The target is a zinc finger/thioredoxin putative domain-containing protein from Nitrobacteraceae.

Target sequence: MSCDDKVKIRCPACTRIFRERASRVRDGAEVNCLNCNKLIVLTKETDDSFLRRALKAAREIRAAKDAAVHAATYSGAASASKRETP

Starting binder sequence: DFYKFMNMSKDEQRQFLKDMISRIRVRIDNRIMKFLEKNGLASERIVDMVMMIGQRIVDELHRMVDRLLQ

Backbone model:
Amino acid sequence: MSCDDKVKIRCPACTRIFRERASRVRDGAEVNCLNCNKLIVLTKETDDSFLRRALKAAREIRAAKDAAVHAATYSGAASASKRETP
Amino acid sequence: DFYKFMNMSKDEQRQFLKDMISRIRVRIDNRIMKFLEKNGLASERIVDMVMMIGQRIVDELHRMVDRLLQ
């Protein structure tokens, strides 16, 4: 279920790439590098282009999941409403 | 400097060189990414290639450090 919601992080200390859940990759969050164990501070103000892109990708995955949950919650009502209103 | 390096243990020497290699790679990557973004070439495929190529180069250099400082 959650395997498709990961993003690539390139560690700014050791440059190794690992995958992390989009739910953990947020502005202001911290994750440890799976290779060097150094703490990676995830901030959108970073100079590291790869970290900025990871934050953006994670944000997009979370937004897509939120839209899917919203659609499932209102599927019956929303579908009827849109089709009946021209 | 060189004298501080020579007084380190083998494990410290390996880590110092690996950290230096990684810092150099980060600086090179930043220059590459700025060039790509400025010229509209920073597609996800190209960015993935920069990440993968950089990782391979750093891996090879780290392996060389491990062999030289056994």
């Amino acid at each position: 279920m959650s395997c498709d919601d990961k993003v690539k992080i390139r560690c700014p200390a050791c440059t190794r790439i690992f995958r992390e859940r989009a739910s953990r990759v947020r502005d202001g969050a911290e994750v440890n590098c799976l290779n060097c164990n150094k703490l990676i501070v995830l901030t959108k103000e970073t100079d590291d282009s790869f970290l900025r892109r990871a934050l953006k990708a994670a944000r997009e995955i979370r937004a897509a999941k939120d839209a899917a949950v919203h659609a499932a919650t209102y599927s019956g009502a929303a579908s009827a409403s849109k089709r009946e209103t021209p | 400097d060189f004298y501080k390096f020579m007084n380190m243990s083998k494990d410290e020497q390996r880590q110092f060189l690996k950290d230096m290699i990684s810092r150099i790679r980060v600086r090179i990557d930043n220059r590459i990414m700025k060039f790509l973004e400025k010229n509209g070439l920073a597609s996800e495929r190209i960015v993935d290639m920069v990440m993968m190529i950089g990782q391979r180069i750093v891996d090879e250099l780290h392996r060389m450090v491990d062999r030289l400082l056994q």

All structures here are computed, and each effect comes from comparing predicted interfaces, with nothing measured.

The first trial, Arg25→Lys in the binder's second helix, is predicted to boost binding. Arginine rests against target Thr15, and lysine keeps that contact while adding a hydrogen bond, perhaps because its shorter side chain places the amine within reach. Binder Val26 also settles against Thr15, although Val47 loosens from target Phe50 and Gln55 loses its hydrogen bond to the backbone of target Ile17. This variant becomes the reference, the design on which further edits are made and judged.

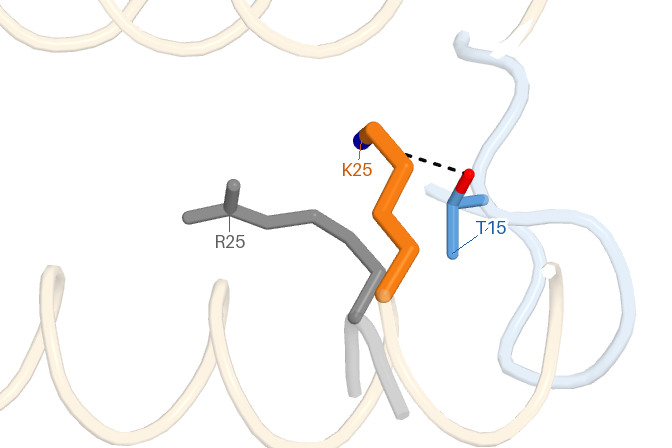
Arg25→Lys beside target Thr15, with the old side chain gray, the new one orange and the target's residues blue. The close-ups each come from a single predicted structure, whose polar contacts are dashed; some don't hold up in repeat predictions, and the text doesn't count them.

Val26→Asn/Asp29→Thr is predicted to diminish binding sharply. In the reference, these second-helix residues share a patch: Val26 lies against target Thr15, while Asp29 forms a salt bridge with target Arg10 and touches Phe50. The variant cannot be placed reliably, so its contacts are unknown. Losing the charge that pairs with Arg10 is a plausible cause, though the edits are not separated.

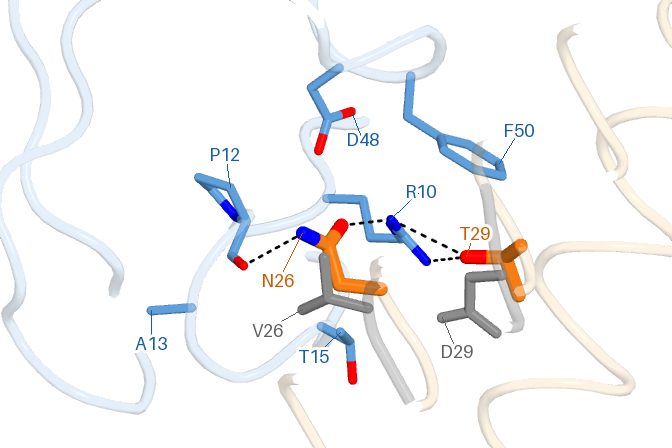
Val26→Asn/Asp29→Thr near target Arg10, Pro12, Thr15 and Phe50.

The third trial, Asp29→Glu/Ala42→Leu/Asp59→Asn, is predicted to diminish binding greatly, leaving no dependable bound arrangement. It alters the salt bridge from Asp29 to target Arg10, the loop residue whose backbone hydrogen-bonds to target Arg53, and the salt bridge from third-helix Asp59 to target Arg16. Glutamate keeps the charge but adds length, whereas asparagine keeps the size but drops the charge. Either mismatch, or the bulkier loop, could contribute.

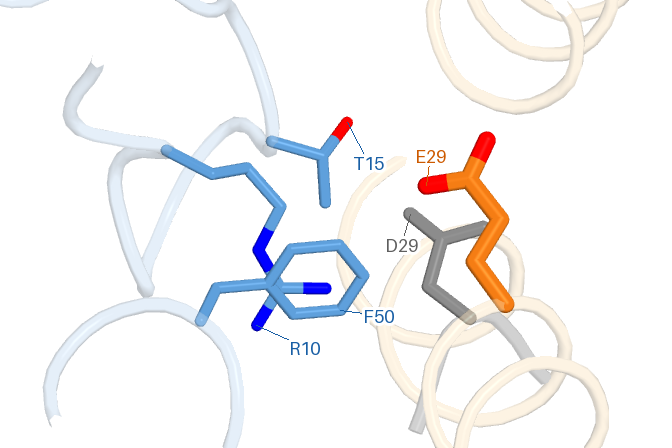
Asp29→Glu overlaid on the reference pose, with target Arg10, Thr15 and Phe50.

On its own, Asp59→Leu is predicted to diminish binding. Leucine still lies against target Arg16 but cannot form the salt bridge. Contacts shift elsewhere too: binder Val47 regains target Phe50, Met33 loses target Arg53, and Lys25 comes close to the like charge of target Arg10. Nonpolar contact appears to be a poor substitute for an acid here.

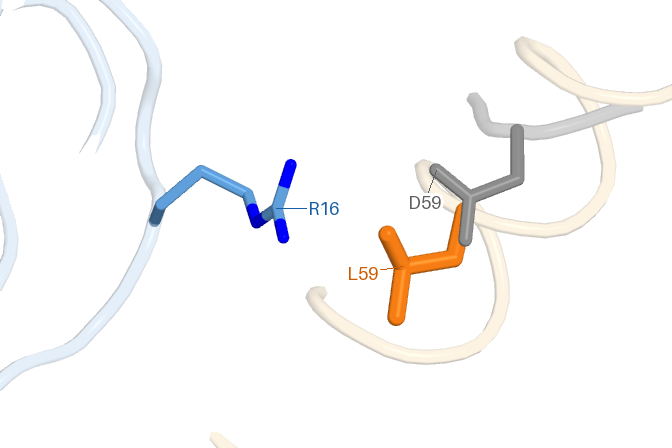
Asp59→Leu next to target Arg16.

With Asn30→Tyr/Met33→Tyr, binding is predicted to diminish steeply. On the reference's second helix, Asn30 only grazes target Arg10 and Phe50, while Met33 fits against Phe50 and Arg53. No trustworthy complex emerges for the variant. Two rigid rings may be too much for a surface that accommodates a small amide and a flexible methionine.

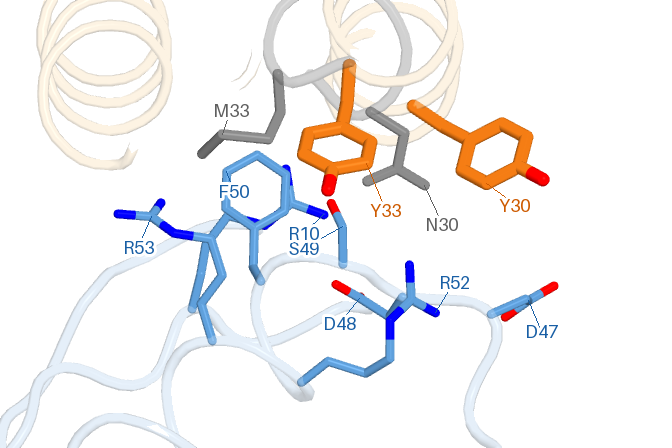
Asn30→Tyr/Met33→Tyr among target Arg10, Asp48, Ser49, Phe50 and Arg53.

Arg23→Lys leaves predicted binding essentially unchanged. Neither side chain makes a lasting contact with the target from this second-helix position, and the charge is conserved. The reference keeps Arg23.

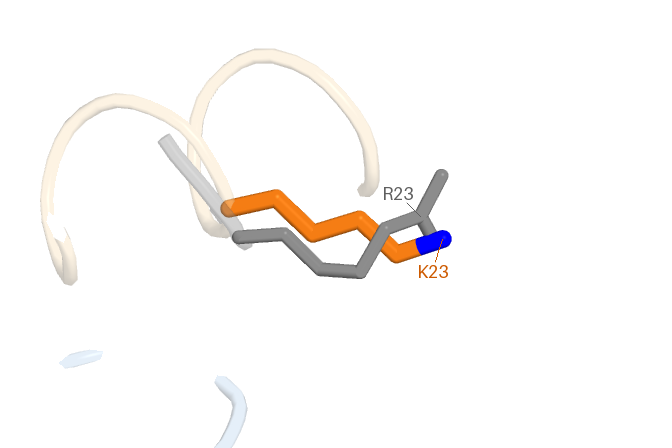
Arg23→Lys, with no target residue near enough to be drawn.

In the seventh trial, Val26→Tyr/Asp29→Ser/Asn30→Tyr is predicted to diminish binding severely. Serine removes the acid that pairs with target Arg10, while tyrosines replace smaller residues beside target Thr15 and Phe50. Crowding and lost charge pairing are both reasonable explanations, but the variant's placement is too uncertain to distinguish them.

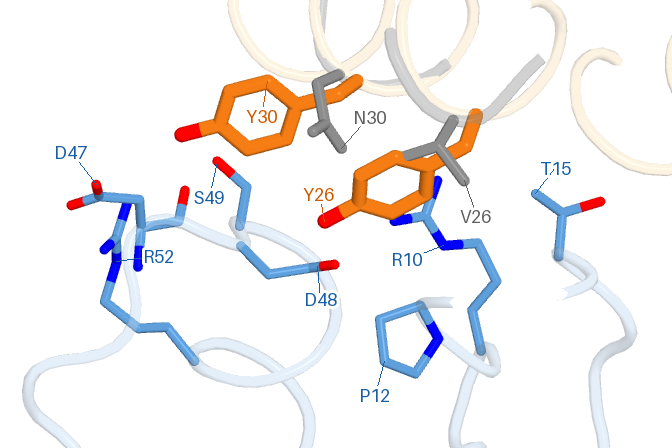
Val26→Tyr/Asn30→Tyr overlaid on the reference pose, near target Arg10, Pro12, Thr15 and Asp48.

Ser22→Asn/Ala42→Ile/Gln55→Met is predicted to diminish binding. Asn22 leans on target Cys14, which serine only brushed, but Ile42 loses the loop's backbone hydrogen bond to target Arg53. On the third helix, Met55 meets target Ile17 where glutamine met Arg16. Binder Glu44 gains a salt bridge to Arg53, while binder Val26, Met33 and Met51 give up some packing. The new contacts apparently fail to repay those lost.

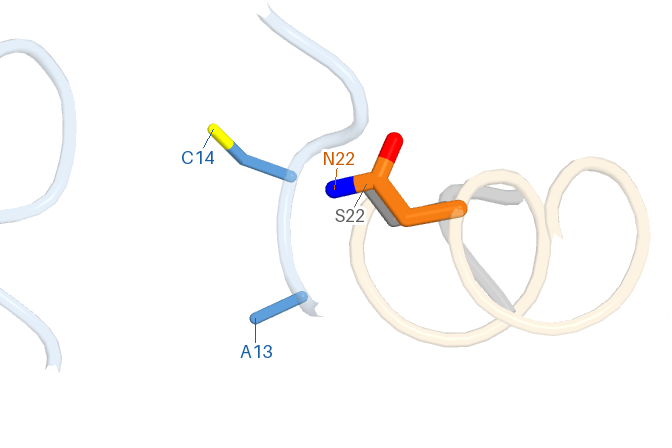
Ser22→Asn beside target Ala13 and Cys14.

For Val26→Thr/Met51→Phe, the prediction is greatly diminished binding. Met51 reaches from the third helix to target Arg10, Ile17 and Phe50, and a rigid ring may not follow the same contour. Threonine meanwhile puts a hydroxyl where valine meets target Thr15. Without a credible model of the bound variant, this trial cannot assign the loss to either edit.

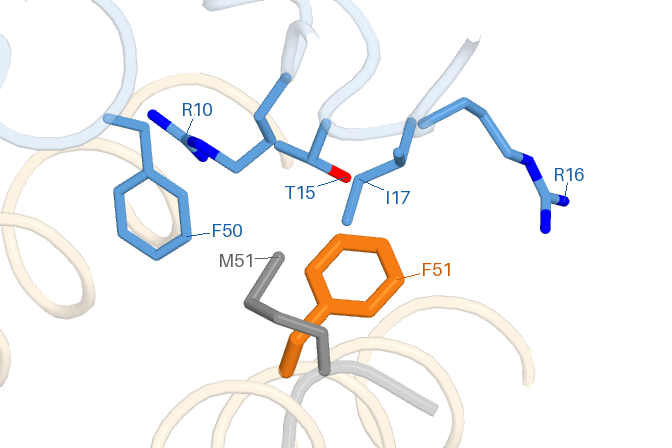
Met51→Phe among target Arg10, Ile17 and Phe50.

The tenth trial, Lys25→Glu/Asp29→Leu/Asp59→Ser, is predicted to diminish binding drastically, and no clear docking position remains. It removes the acids paired with target Arg10 and Arg16 and reverses the charge of the residue bonded to target Thr15. An acid added at position 25 apparently cannot make up for these changes, which suggests that the placement of charge matters.

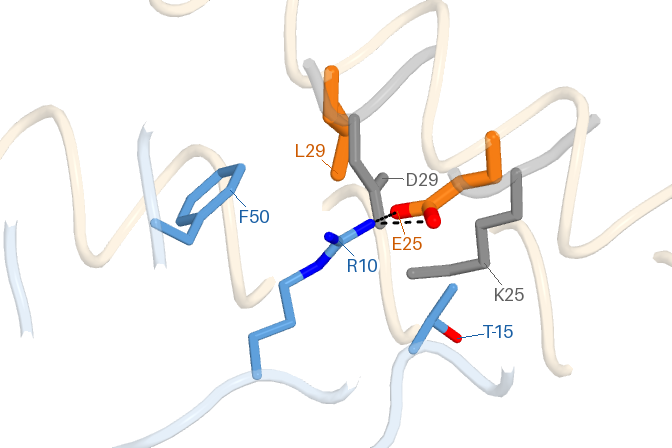
Lys25→Glu/Asp29→Leu with target Arg10, Thr15 and Phe50.

Binding is predicted to diminish strongly with Asp29→Tyr/Met33→Gln. Tyrosine cannot supply the salt bridge to target Arg10, and glutamine brings a polar amide to the spot where methionine covers target Phe50 and Arg53. The new contacts are unresolved, but both charge pairing and nonpolar packing probably suffer.

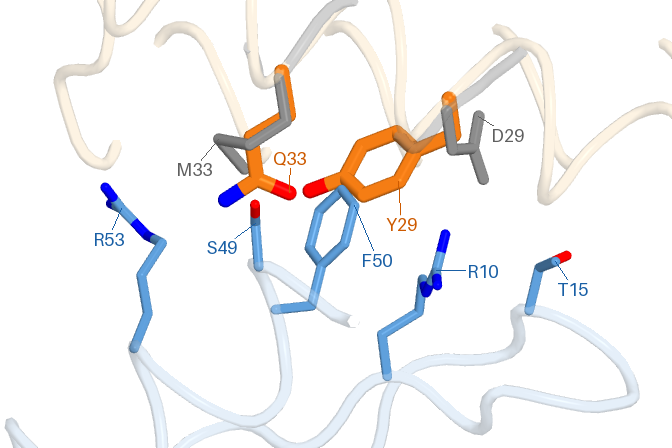
Asp29→Tyr/Met33→Gln overlaid on the reference pose, with target Arg10, Phe50 and Arg53.

Lys34→Tyr/Val47→Tyr is predicted to diminish binding by a wide margin. In the reference, second-helix Lys34 just reaches target Ser49, and third-helix Val47 skims target Phe50 and Arg53. The variant finds no convincing fit. Light contact need not mean spare room, and an aromatic ring may overfill either site.

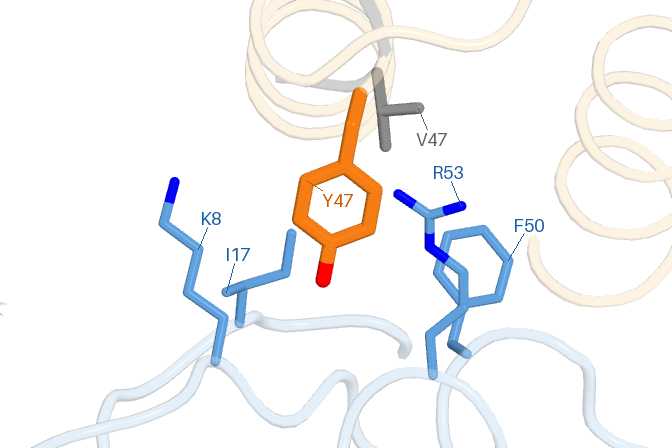
Val47→Tyr overlaid on the reference pose, near target Lys8, Ile17, Phe50 and Arg53.

The single edit Glu37→Tyr is predicted to diminish binding sharply. In the reference, this second-helix glutamate makes only glancing contact with target Ser49 and Arg53, and the variant cannot be positioned with confidence, so these contacts do not explain so large a loss. Glu37 does form a salt bridge with Arg53 in the starting design, hinting that its charge is useful.

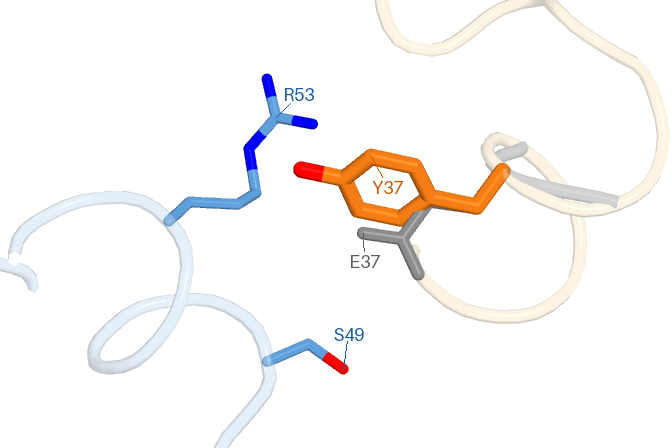
Glu37→Tyr overlaid on the reference pose, beside target Ser49 and Arg53.

The fourteenth trial, Ser22→Gly/Val26→Asn/Arg31→Leu, is predicted to boost binding greatly. Where valine rested on target Thr15, Asn26 hydrogen-bonds to target Arg10 and the backbone of Pro12, and also nestles against that proline. Elsewhere, binder Asp19 gains a salt bridge with target Lys38, and binder Asn30 gains packing and a hydrogen bond with target Asp48. Gly22 has only marginal contact, and position 31 has no steady partner before or after.

An amide can both donate and accept hydrogen bonds, making Asn26 a likely contributor, although no trial isolates it. The same edit accompanied a large loss in the second trial, so any benefit may depend on keeping Asp29 or on its companions here. All three edits enter the reference.

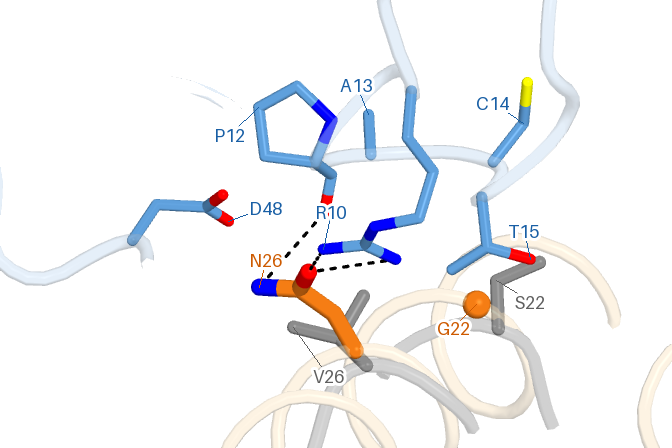
Ser22→Gly/Val26→Asn with target Arg10, Pro12, Ala13, Thr15 and Asp48.

Predicted binding holds about steady with Arg14→Lys/Arg23→Lys/Phe35→Tyr. Binder positions 14 and 35 have no persistent target contact, and either residue at 23 merely brushes target Ala13. These conservative second-helix edits lie largely outside the interface and are not carried forward.

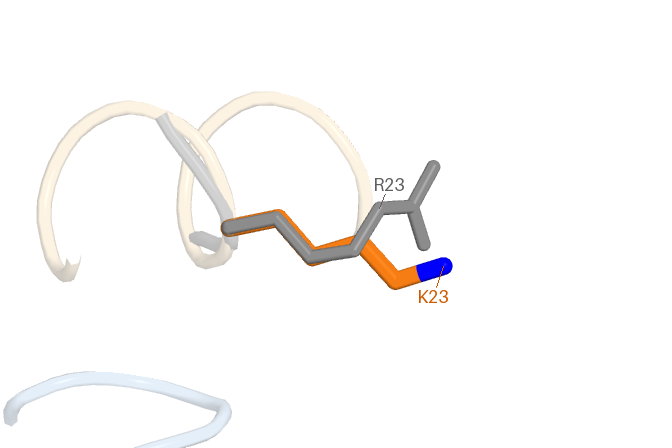
Arg23→Lys, with no target residue within drawing distance.

Asp29→Pro/Glu37→Arg/Asp48→Glu is predicted to diminish binding severely, with no reliable complex. All three binder acids form salt bridges in the current reference, to target Arg10, Arg53 and Lys8 respectively. Proline removes a charge and may distort the second helix, arginine would face another positive residue, and glutamate lengthens the third helix's partner for Lys8. Their separate costs are unknown.

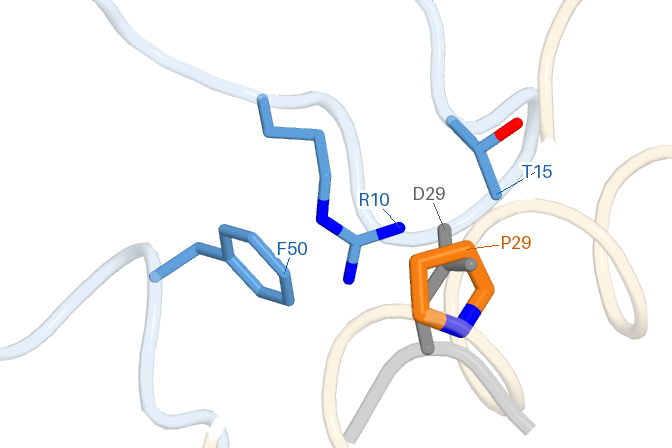
Asp29→Pro overlaid on the reference pose, with target Arg10, Thr15 and Phe50.

In the seventeenth trial, Asp29→Phe/Gln55→Tyr/Asp59→Glu is predicted to diminish binding greatly. Phenylalanine might seem a suitable neighbor for target Phe50, but it forfeits the salt bridge to Arg10. The other edits enlarge both residues that meet target Arg16, possibly crowding it, though the variant's bound geometry is undetermined.

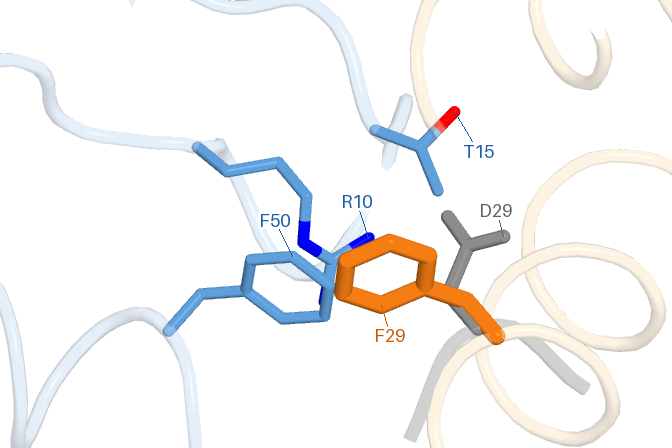
Asp29→Phe overlaid on the reference pose, near target Arg10, Thr15 and Phe50.

Lys25→Ile/Glu44→Asp is predicted to boost binding. Isoleucine gives up lysine's hydrogen bond and most of its contact with target Thr15, but also removes a positive charge near target Arg10. On the third helix, the shorter Asp44 loses a salt bridge to target Lys8. Meanwhile, binder Asn26 gains a hydrogen bond to target Asp48, and binder Glu37 adds one to target Ser49 and a salt bridge to Arg52. Reduced repulsion and these indirect gains may outweigh the losses. Both edits join the reference.

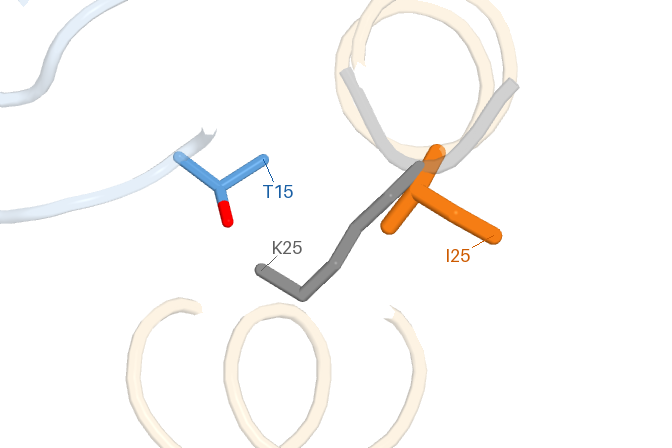
Lys25→Ile beside target Thr15.

Made alone, Met51→Phe is predicted to diminish binding steeply. The ring still meets target Arg10 and Ile17 but loses methionine's contact with Phe50, and a new salt bridge from binder Asp44 to target Arg53 does not compensate. Together with the ninth trial, this suggests that the site needs methionine's flexible shape as well as its nonpolar character.

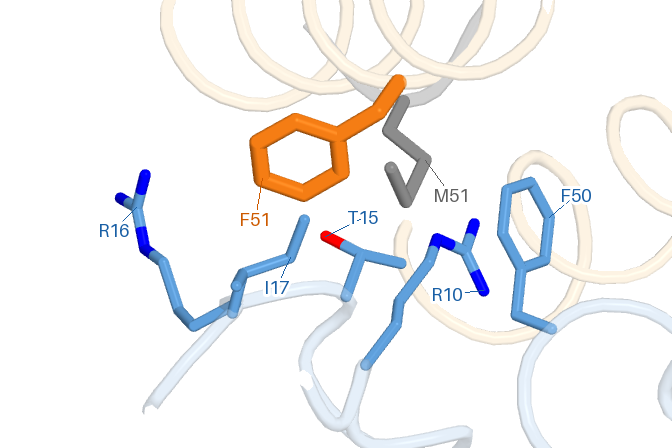
Met51→Phe surrounded by target Arg10, Thr15, Arg16, Ile17 and Phe50.

The best design overall comes from the eighteenth trial and is predicted to bind far better than the start. It carries Ser22→Gly/Arg25→Ile/Val26→Asn/Arg31→Leu/Glu44→Asp.

Final binder sequence: DFYKFMNMSKDEQRQFLKDMIGRIINRIDNLIMKFLEKNGLASDRIVDMVMMIGQRIVDELHRMVDRLLQ

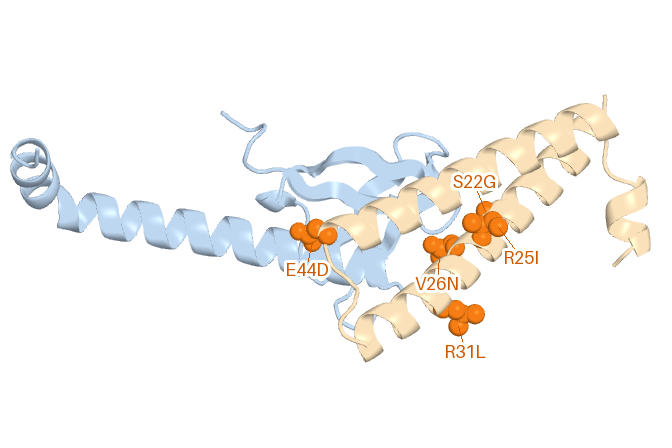
The whole final complex, with the target pale blue, the binder pale orange and the side chains that differ from the start as orange spheres.

Against this target, the predictions favor a compact nonpolar center bordered by well-placed acids. Binder Met33, Val47 and Met51 gather around target Phe50, where flexible or small hydrophobic side chains appear to fit best. Around them, binder Asp29 pairs with target Arg10, Glu37 with Arg52 and Arg53, Asp59 with Arg16, Asp19 with Lys38, and Asp48 with Lys8. Single edits support keeping Glu37, Met51 and Asp59. Every variant lacking Asp29 fares much worse, although each carries other edits too.

The predictions also favor small amides at binder positions 26 and 30, which between them hydrogen-bond to target Arg10, Pro12, Asp48 and Ser49. In that setting, an uncharged residue at binder position 25 may help, while conservative changes at 14, 23 and 35 make little difference. What the predictions disfavor is removing the acids that face the target's arginines or introducing aromatic rings along the contact face, even where the existing side chain makes only light contact.